Q: A phenylalanine sits on a strand flanked by helices in this site on phosphoheptose isomerase, from a Poribacteria bacterium. What can replacements in an 86-residue minibinder teach about the site?

The target: MLFIFDLDDTTINSHHRQGETLEDWIALNTPENVAKDSLLPLAHSWRTIDQSRDIVVIMTSRVIADADLAFLARSGLRYRFIYSRPEGSMVPCGQLKSAMVRQCARDLGWSLARFTKQAYMFDDSEEVRESLTAMGVRCYNPISYNARNA

The starting binder: MKITVIAVFVRNPDGDGPIQIYRQSPSPDGSSLRQSVMFSGRPGDFRRARLLTDRMFRRIEREVKRAARNSDEVVLRYEIDESDLR

This is the structural model for those sequences.
Amino acid sequence: MLFIFDLDDTTINSHHRQGETLEDWIALNTPENVAKDSLLPLAHSWRTIDQSRDIVVIMTSRVIADADLAFLARSGLRYRFIYSRPEGSMVPCGQLKSAMVRQCARDLGWSLARFTKQAYMFDDSEEVRESLTAMGVRCYNPISYNARNA
Amino acid sequence: MKITVIAVFVRNPDGDGPIQIYRQSPSPDGSSLRQSVMFSGRPGDFRRARLLTDRMFRRIEREVKRAARNSDEVVLRYEIDESDLR
Repeated sequence: MLFIFDLDDTTINSHHRQGETLEDWIALNTPENVAKDSLLPLAHSWRTIDQSRDIVVIMTSRVIADADLAFLARSGLRYRFIYSRPEGSMVPCGQLKSAMVRQCARDLGWSLARFTKQAYMFDDSEEVRESLTAMGVRCYNPISYNARNA
Repeated sequence: MKITVIAVFVRNPDGDGPIQIYRQSPSPDGSSLRQSVMFSGRPGDFRRARLLTDRMFRRIEREVKRAARNSDEVVLRYEIDESDLR
């Protein structure tokens, strides 16, 4: 199986530092602020995945910085790939993650048919879930799970 | 071609975490930034993975150990030529 996790509002609670714009979000991505993030219940399920048998991938709209990598490491969240927003990109999240899916399939050496057969995508964004479902990817909205297991 | 290699080590209250080594590069079409795990494990296991030249493994291990003496969180970045991969 291939498990694909979004970060914000799916596996990580970062509400304390979410601004109104991407620029605000990037400016608030400091080591001090990132240290205040917390895990959502789905992240604890992520930690139980046997990665000798299954593959974990992160697809995030974040512009990833060193503080993010340290947080993931400190939280015990392991993965094979991260796909993240390039600095300066303003591409809408559905389009962004559709491109990440195509690149991930190439990086695995998989056809899209194999990818959609193996992959589960967890993302709170309806735009993302709609875009990836149109490609044949199975998408799951984590909001009810995180609320039930809080 | 130059690629970025990132070494991450964090010290947790219950003991040392693993050393994690990532390769970072833009996707060919420029749509995303990719990071892939080259190694995750204890420092002693690092050499066995043989994902970089022995010189690069020893350099990274030494510098992570040195930085970890003074910090609970270490993130080090290296720009290397693709020829340093195995």

A: The binder's third strand pairs with that target strand, while its other strands and a loop meet the helices. All structures and binding outcomes here are computed, with nothing measured experimentally. Each mutant is compared with the parent, the best design so far.

Q: Binder Ile6 rests on target Leu69, and binder Ser32 on target Met100. Is I6M/S32D likely to gain or lose affinity?

A: Likely to lose a great deal. The mutant has no reliable pose, so there are no contacts to interpret. A charge beside nonpolar Met100 may be costly, but either replacement could be responsible.

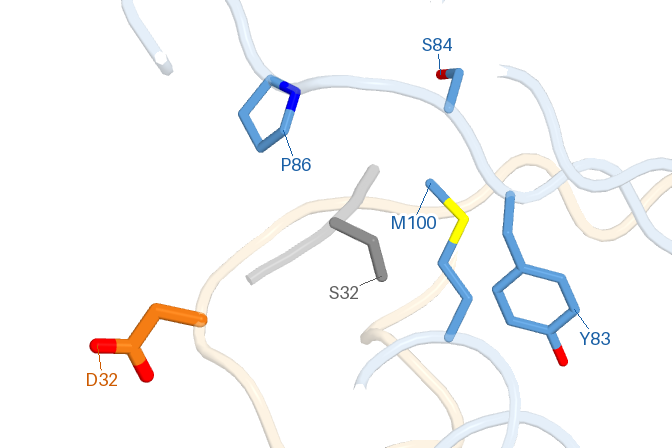
S32D overlaid on the parent's pose near target Tyr83, Ser84, Pro86 and Met100, with the old side chain gray, the new one orange and target residues blue. Each close-up shows one of several predicted models, with close polar atoms joined by dashes; the discussion ignores those that don't recur across predictions.

Q: Binder Pro28 grazes target Gln103, while binder Arg34 lies against Tyr83 and Gln103 and forms a salt bridge with Asp107. Should I expect P28V/R34H to boost binding?

A: No, expect a decline. Val28 gains a backbone hydrogen bond to Gln103, and His34 keeps the packing but loses the salt bridge. Binder Asp29 also loses its bridge to target Arg106. The missing charge pairs plausibly explain it, though neither replacement is isolated.

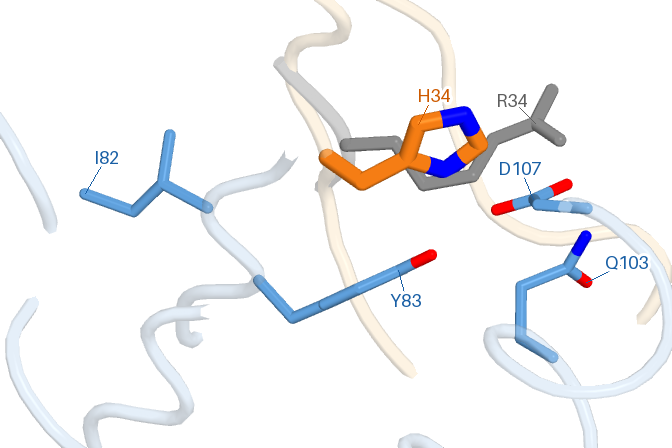
R34H near target Tyr83, Gln103 and Asp107.

Q: Ser27, in the binder's loop, touches target Gln103. Is S27H likely to strengthen binding?

A: No, it probably weakens it sharply. His27 hydrogen-bonds to target Gln103 and Arg106, but Asp29 again loses Arg106, and binder Val37 loses contact with target Arg80. The ring may displace a charge pair worth more than its new bonds.

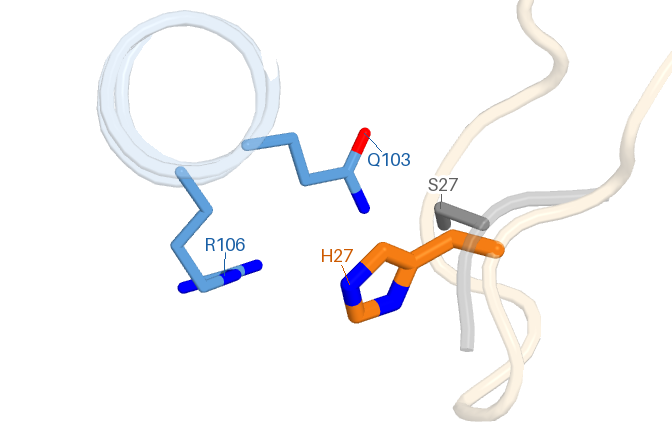
S27H beside target Gln103 and Arg106.

Q: Binder Gln35 pairs with target Ile82 through the backbone. What happens to binding with Q35Y?

A: Predicted binding increases greatly, and this becomes the parent. Tyr35 keeps the pairing and settles against target Ile64, Leu69 and Ile82. Its ring probably buries a hydrophobic patch that glutamine leaves unused. Binder Arg11 and Asn12 also gain hydrogen bonds to target Arg74.

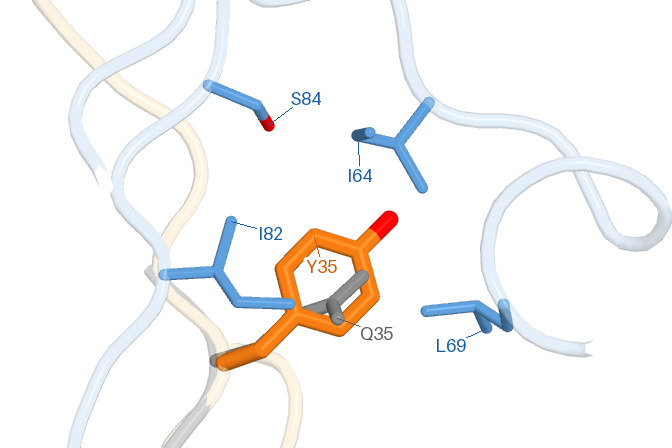
Q35Y among target Ile64, Leu69, Ile82 and Ser84.

Q: Binder Ser36 lies on target Phe81, and binder Met38 has no lasting target contact. Is S36E/M38L better, worse or a tie?

A: Better, by prediction, so both replacements carry forward. Glu36 still lies on Phe81, Leu38 makes no lasting contact either, and binder Tyr22 gains packing against target Leu69 and Ile82. The strands may seat more snugly, but neither replacement can take the credit alone.

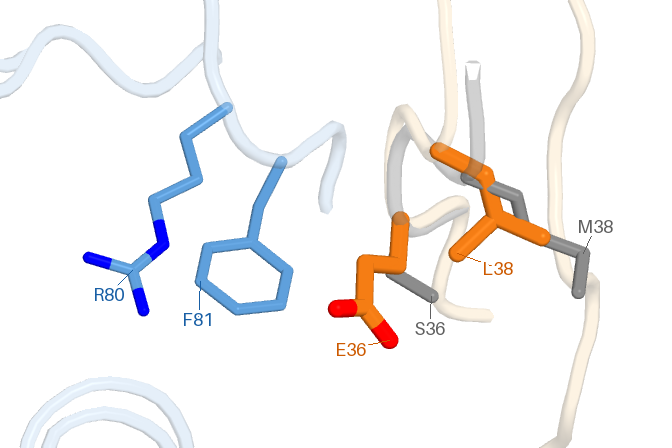
S36E/M38L near target Arg80 and Phe81.

Q: Binder Arg34 pairs with target Asp107, while binder Glu73 touches target Ala70 and pairs with Arg74. Does R34K/E73A damage binding?

A: It doesn't; predicted binding is stable, and the parent stays. Lys34 keeps the Asp107 bridge and lies against Phe81 and Tyr83, while the binder's new Ala73 only brushes the helix. Lysine seems to supply the needed charge, and the Arg74 bridge looks dispensable.

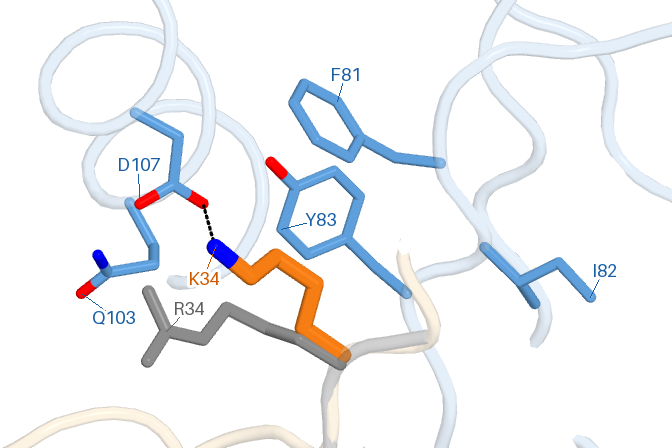
R34K near target Phe81, Tyr83, Gln103 and Asp107.

Q: Binder Leu33 hydrogen-bonds to target Ser84 through its backbone. Is L33V likely to gain or lose affinity?

A: Likely neither. Val33 keeps those bonds and adds contact with target Pro86. The backbone probably does the main work here.

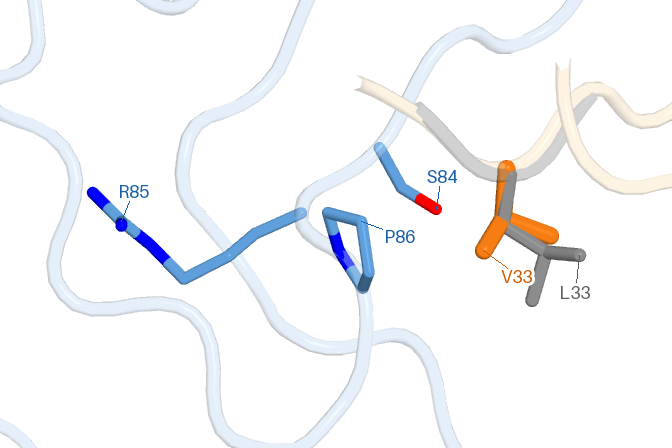
L33V beside target Ser84, Arg85 and Pro86.

Q: Binder Ile6 still rests on target Leu69. Should I expect I6D to boost binding?

A: No, expect no change. Asp6 has no persistent target contact, perhaps tolerable because Tyr35 and Tyr22 now cover Leu69. That casts suspicion on S32D in the I6M/S32D mutant, although both the parent and the replacement at position 6 differ.

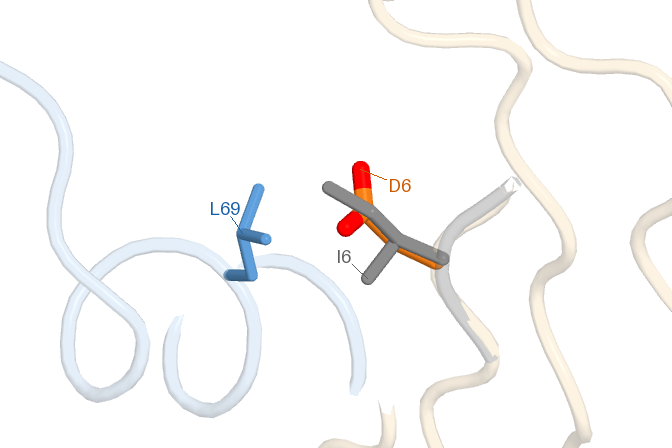
I6D near target Leu69.

Q: Is S27T, at the binder serine touching target Gln103, likely to strengthen binding?

A: No, it is probably neutral. Thr27 keeps that contact, and the Asp29 bridge to target Arg106 survives. Threonine seems small enough to fit where histidine disrupts.

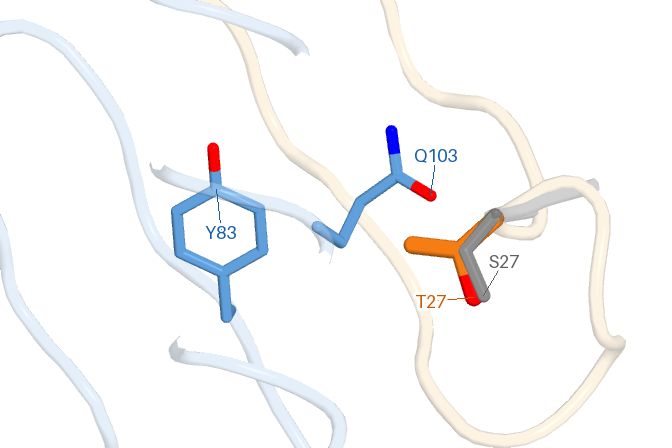
S27T near target Tyr83 and Gln103.

Q: Binder Tyr22 contacts target Leu69, Tyr79 and Ile82 and hydrogen-bonds to Tyr79, while binder Ser40 skims target Arg78. What happens with Y22L/S40Q?

A: Predicted binding stays put. Leu22 retains only Leu69, and Gln40 leans on Arg78. Either the tyrosine's other contacts matter little or Gln40 compensates for them.

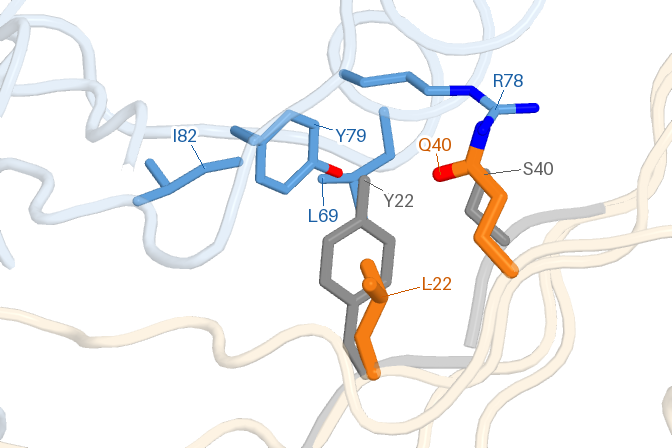
Y22L/S40Q near target Leu69, Arg78, Tyr79 and Ile82.

Q: Binder Val75 sits against target Asp66. Would you tag V75F better, worse or tie?

A: A predicted tie. Phe75 also reaches target Ala70, but binder Ile6, Arg11 and Tyr22 each give up contact elsewhere. The larger ring may simply trade one fit for another.

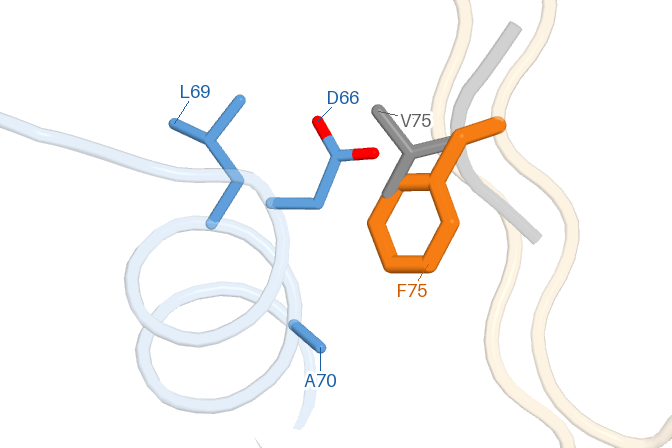
V75F against target Asp66, Leu69 and Ala70.

Q: Binder Glu36 lies on target Phe81, and binder Glu73 pairs with target Arg74. Does reversing both charges with E36K/E73R damage binding?

A: It doesn't; binding is expected to hold. Lys36 still lies on Phe81, and Arg73 keeps contact with target Ala70 despite the like charge of Arg74 nearby. Neither position seems to need an acid; at 36, the side chain's carbon stem may be what meets the ring.

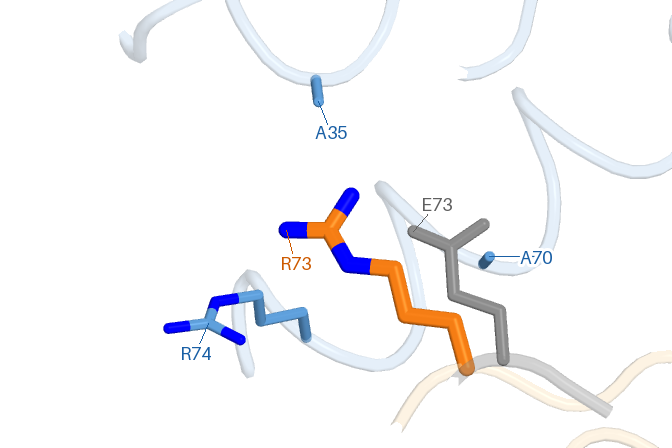
E73R near target Ala70 and Arg74.

Q: Binder Glu73 touches target Ala70 as well as pairing with Arg74. Is E73Y likely to gain or lose affinity?

A: Likely neither; affinity probably holds. Tyr73 spreads over target Asp66, Ala67 and Ala70, but the salt bridge goes, and binder Ile6 and Val10 lose some packing. Gains and losses may cancel.

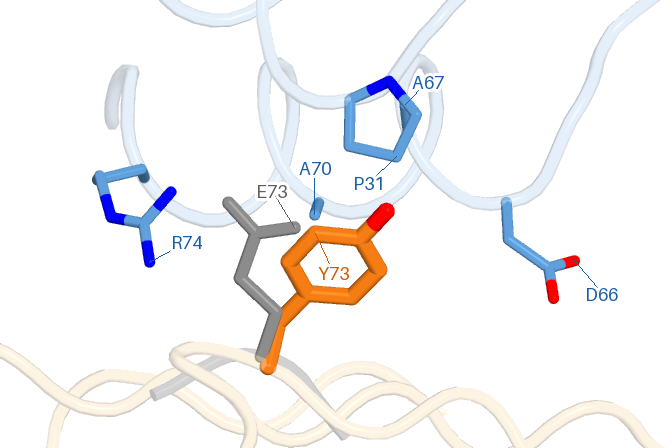
E73Y near target Asp66, Ala67, Ala70 and Arg74.

Q: Ser31, in the binder's loop, lightly brushes target Pro86, Leu96 and Ala99. Should I expect S31G to boost binding?

A: Yes, a boost is likely, and this becomes the parent. Gly31 only grazes Pro86 and Leu96, while binder Arg34 shifts from target Gln103 toward Phe81 and Asp107. Neutral mutants show that shift too, so the contacts don't explain the gain. Glycine may let the loop turn with less strain.

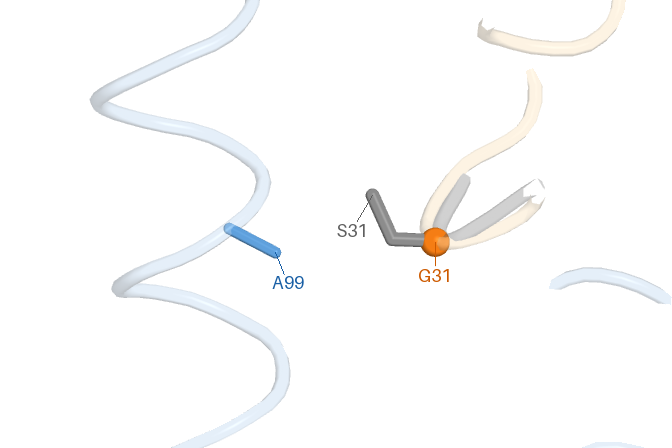
S31G near target Ala99.

Q: Binder Pro18 rests on target Ala73. Is P18F likely to strengthen binding?

A: No, it is probably neutral. Phe18 extends to target Arg78, but binder Asn12 loses its hydrogen bond to target Arg74, perhaps offsetting the added packing.

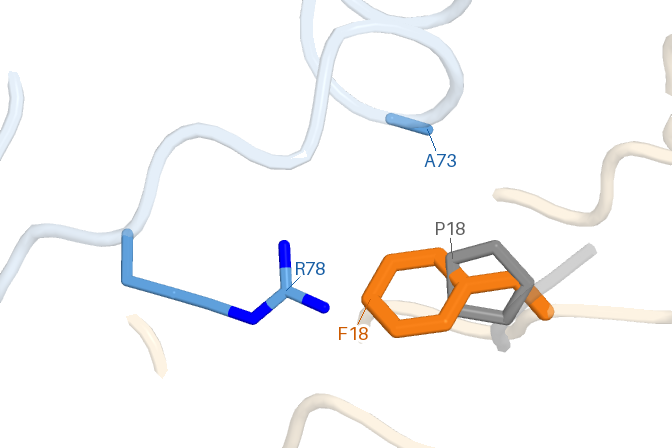
P18F beside target Ala73 and Arg78.

Q: What happens to binding if E73Q removes the charge from the binder glutamate paired with target Arg74?

A: Predicted binding is unchanged. Gln73 keeps contact with target Ala70 and hydrogen-bonds to Arg74. Together with the alanine, arginine and tyrosine results, this suggests a permissive position.

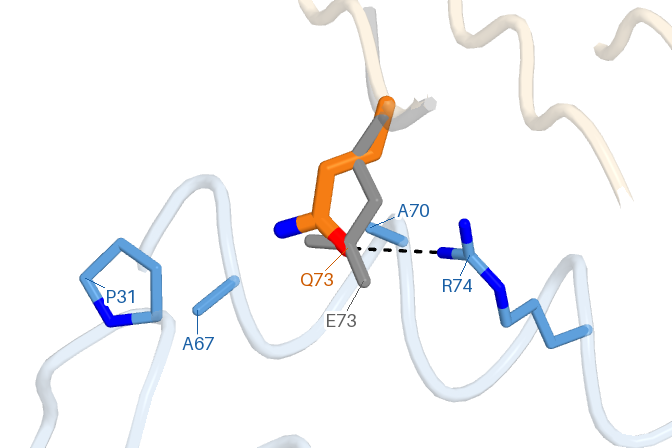
E73Q near target Ala67, Ala70 and Arg74.

Q: Binder Pro18 touches target Ala73, and the backbone of binder Leu33 bonds to target Ser84. Is P18F/L33I better, worse or a tie?

A: A tie is predicted. Phe18 again reaches target Arg78 while Asn12 loses its bond. Ile33 keeps the strand pairing and touches target Pro86, but drops a further hydrogen bond to Ser84. Extra packing at these edges seems to add little.

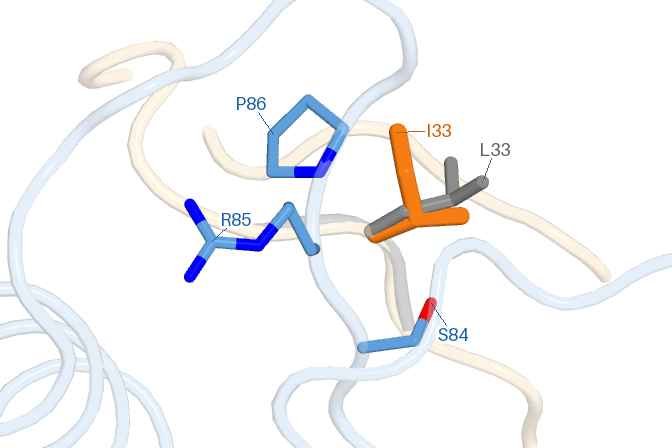
L33I beside target Ser84, Arg85 and Pro86.

Q: Which design is best overall?

A: The one carrying S31G/Q35Y/S36E/M38L. It is predicted to bind far better than the start, with a confidently modelled interface.

Its sequence: MKITVIAVFVRNPDGDGPIQIYRQSPSPDGGSLRYEVLFSGRPGDFRRARLLTDRMFRRIEREVKRAARNSDEVVLRYEIDESDLR

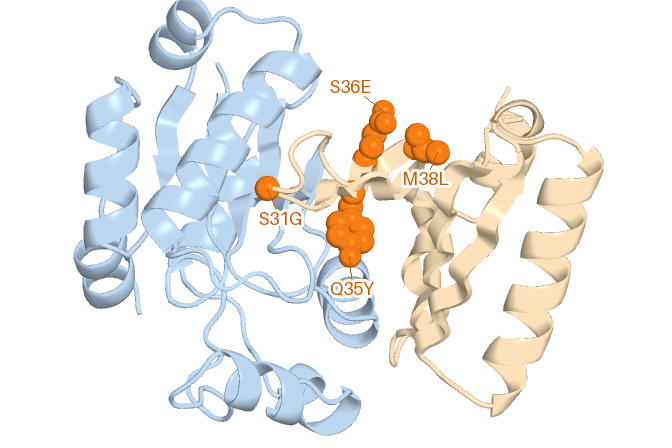
The final complex, with the target pale blue, the binder pale orange and side chains that differ from the start as orange spheres.

Q: What does this target want from a binder?

A: The predictions favor a strand whose positions 33, 35 and 37 pair through the backbone with target Ser84, Ile82 and Arg80. Tyrosine at binder position 35, covering target Ile64, Leu69 and Ile82, gives the largest gain. They also favor a positive side chain at 34 for target Asp107, aspartate at 29 for target Arg106, a small residue at 27 and glycine at 31. Glu36 and Leu38 help as a pair, though 36 appears to accept either charge.

With Tyr35 present, binder positions 6, 18, 33, 73 and 75 tolerate the replacements tried, and extra bulk brings no predicted gain. The predictions argue against histidine at 27 and other changes that break the charge pairs with Arg106 and Asp107. Less certainly, since they appear only in double mutants, they argue against P28V, R34H and S32D.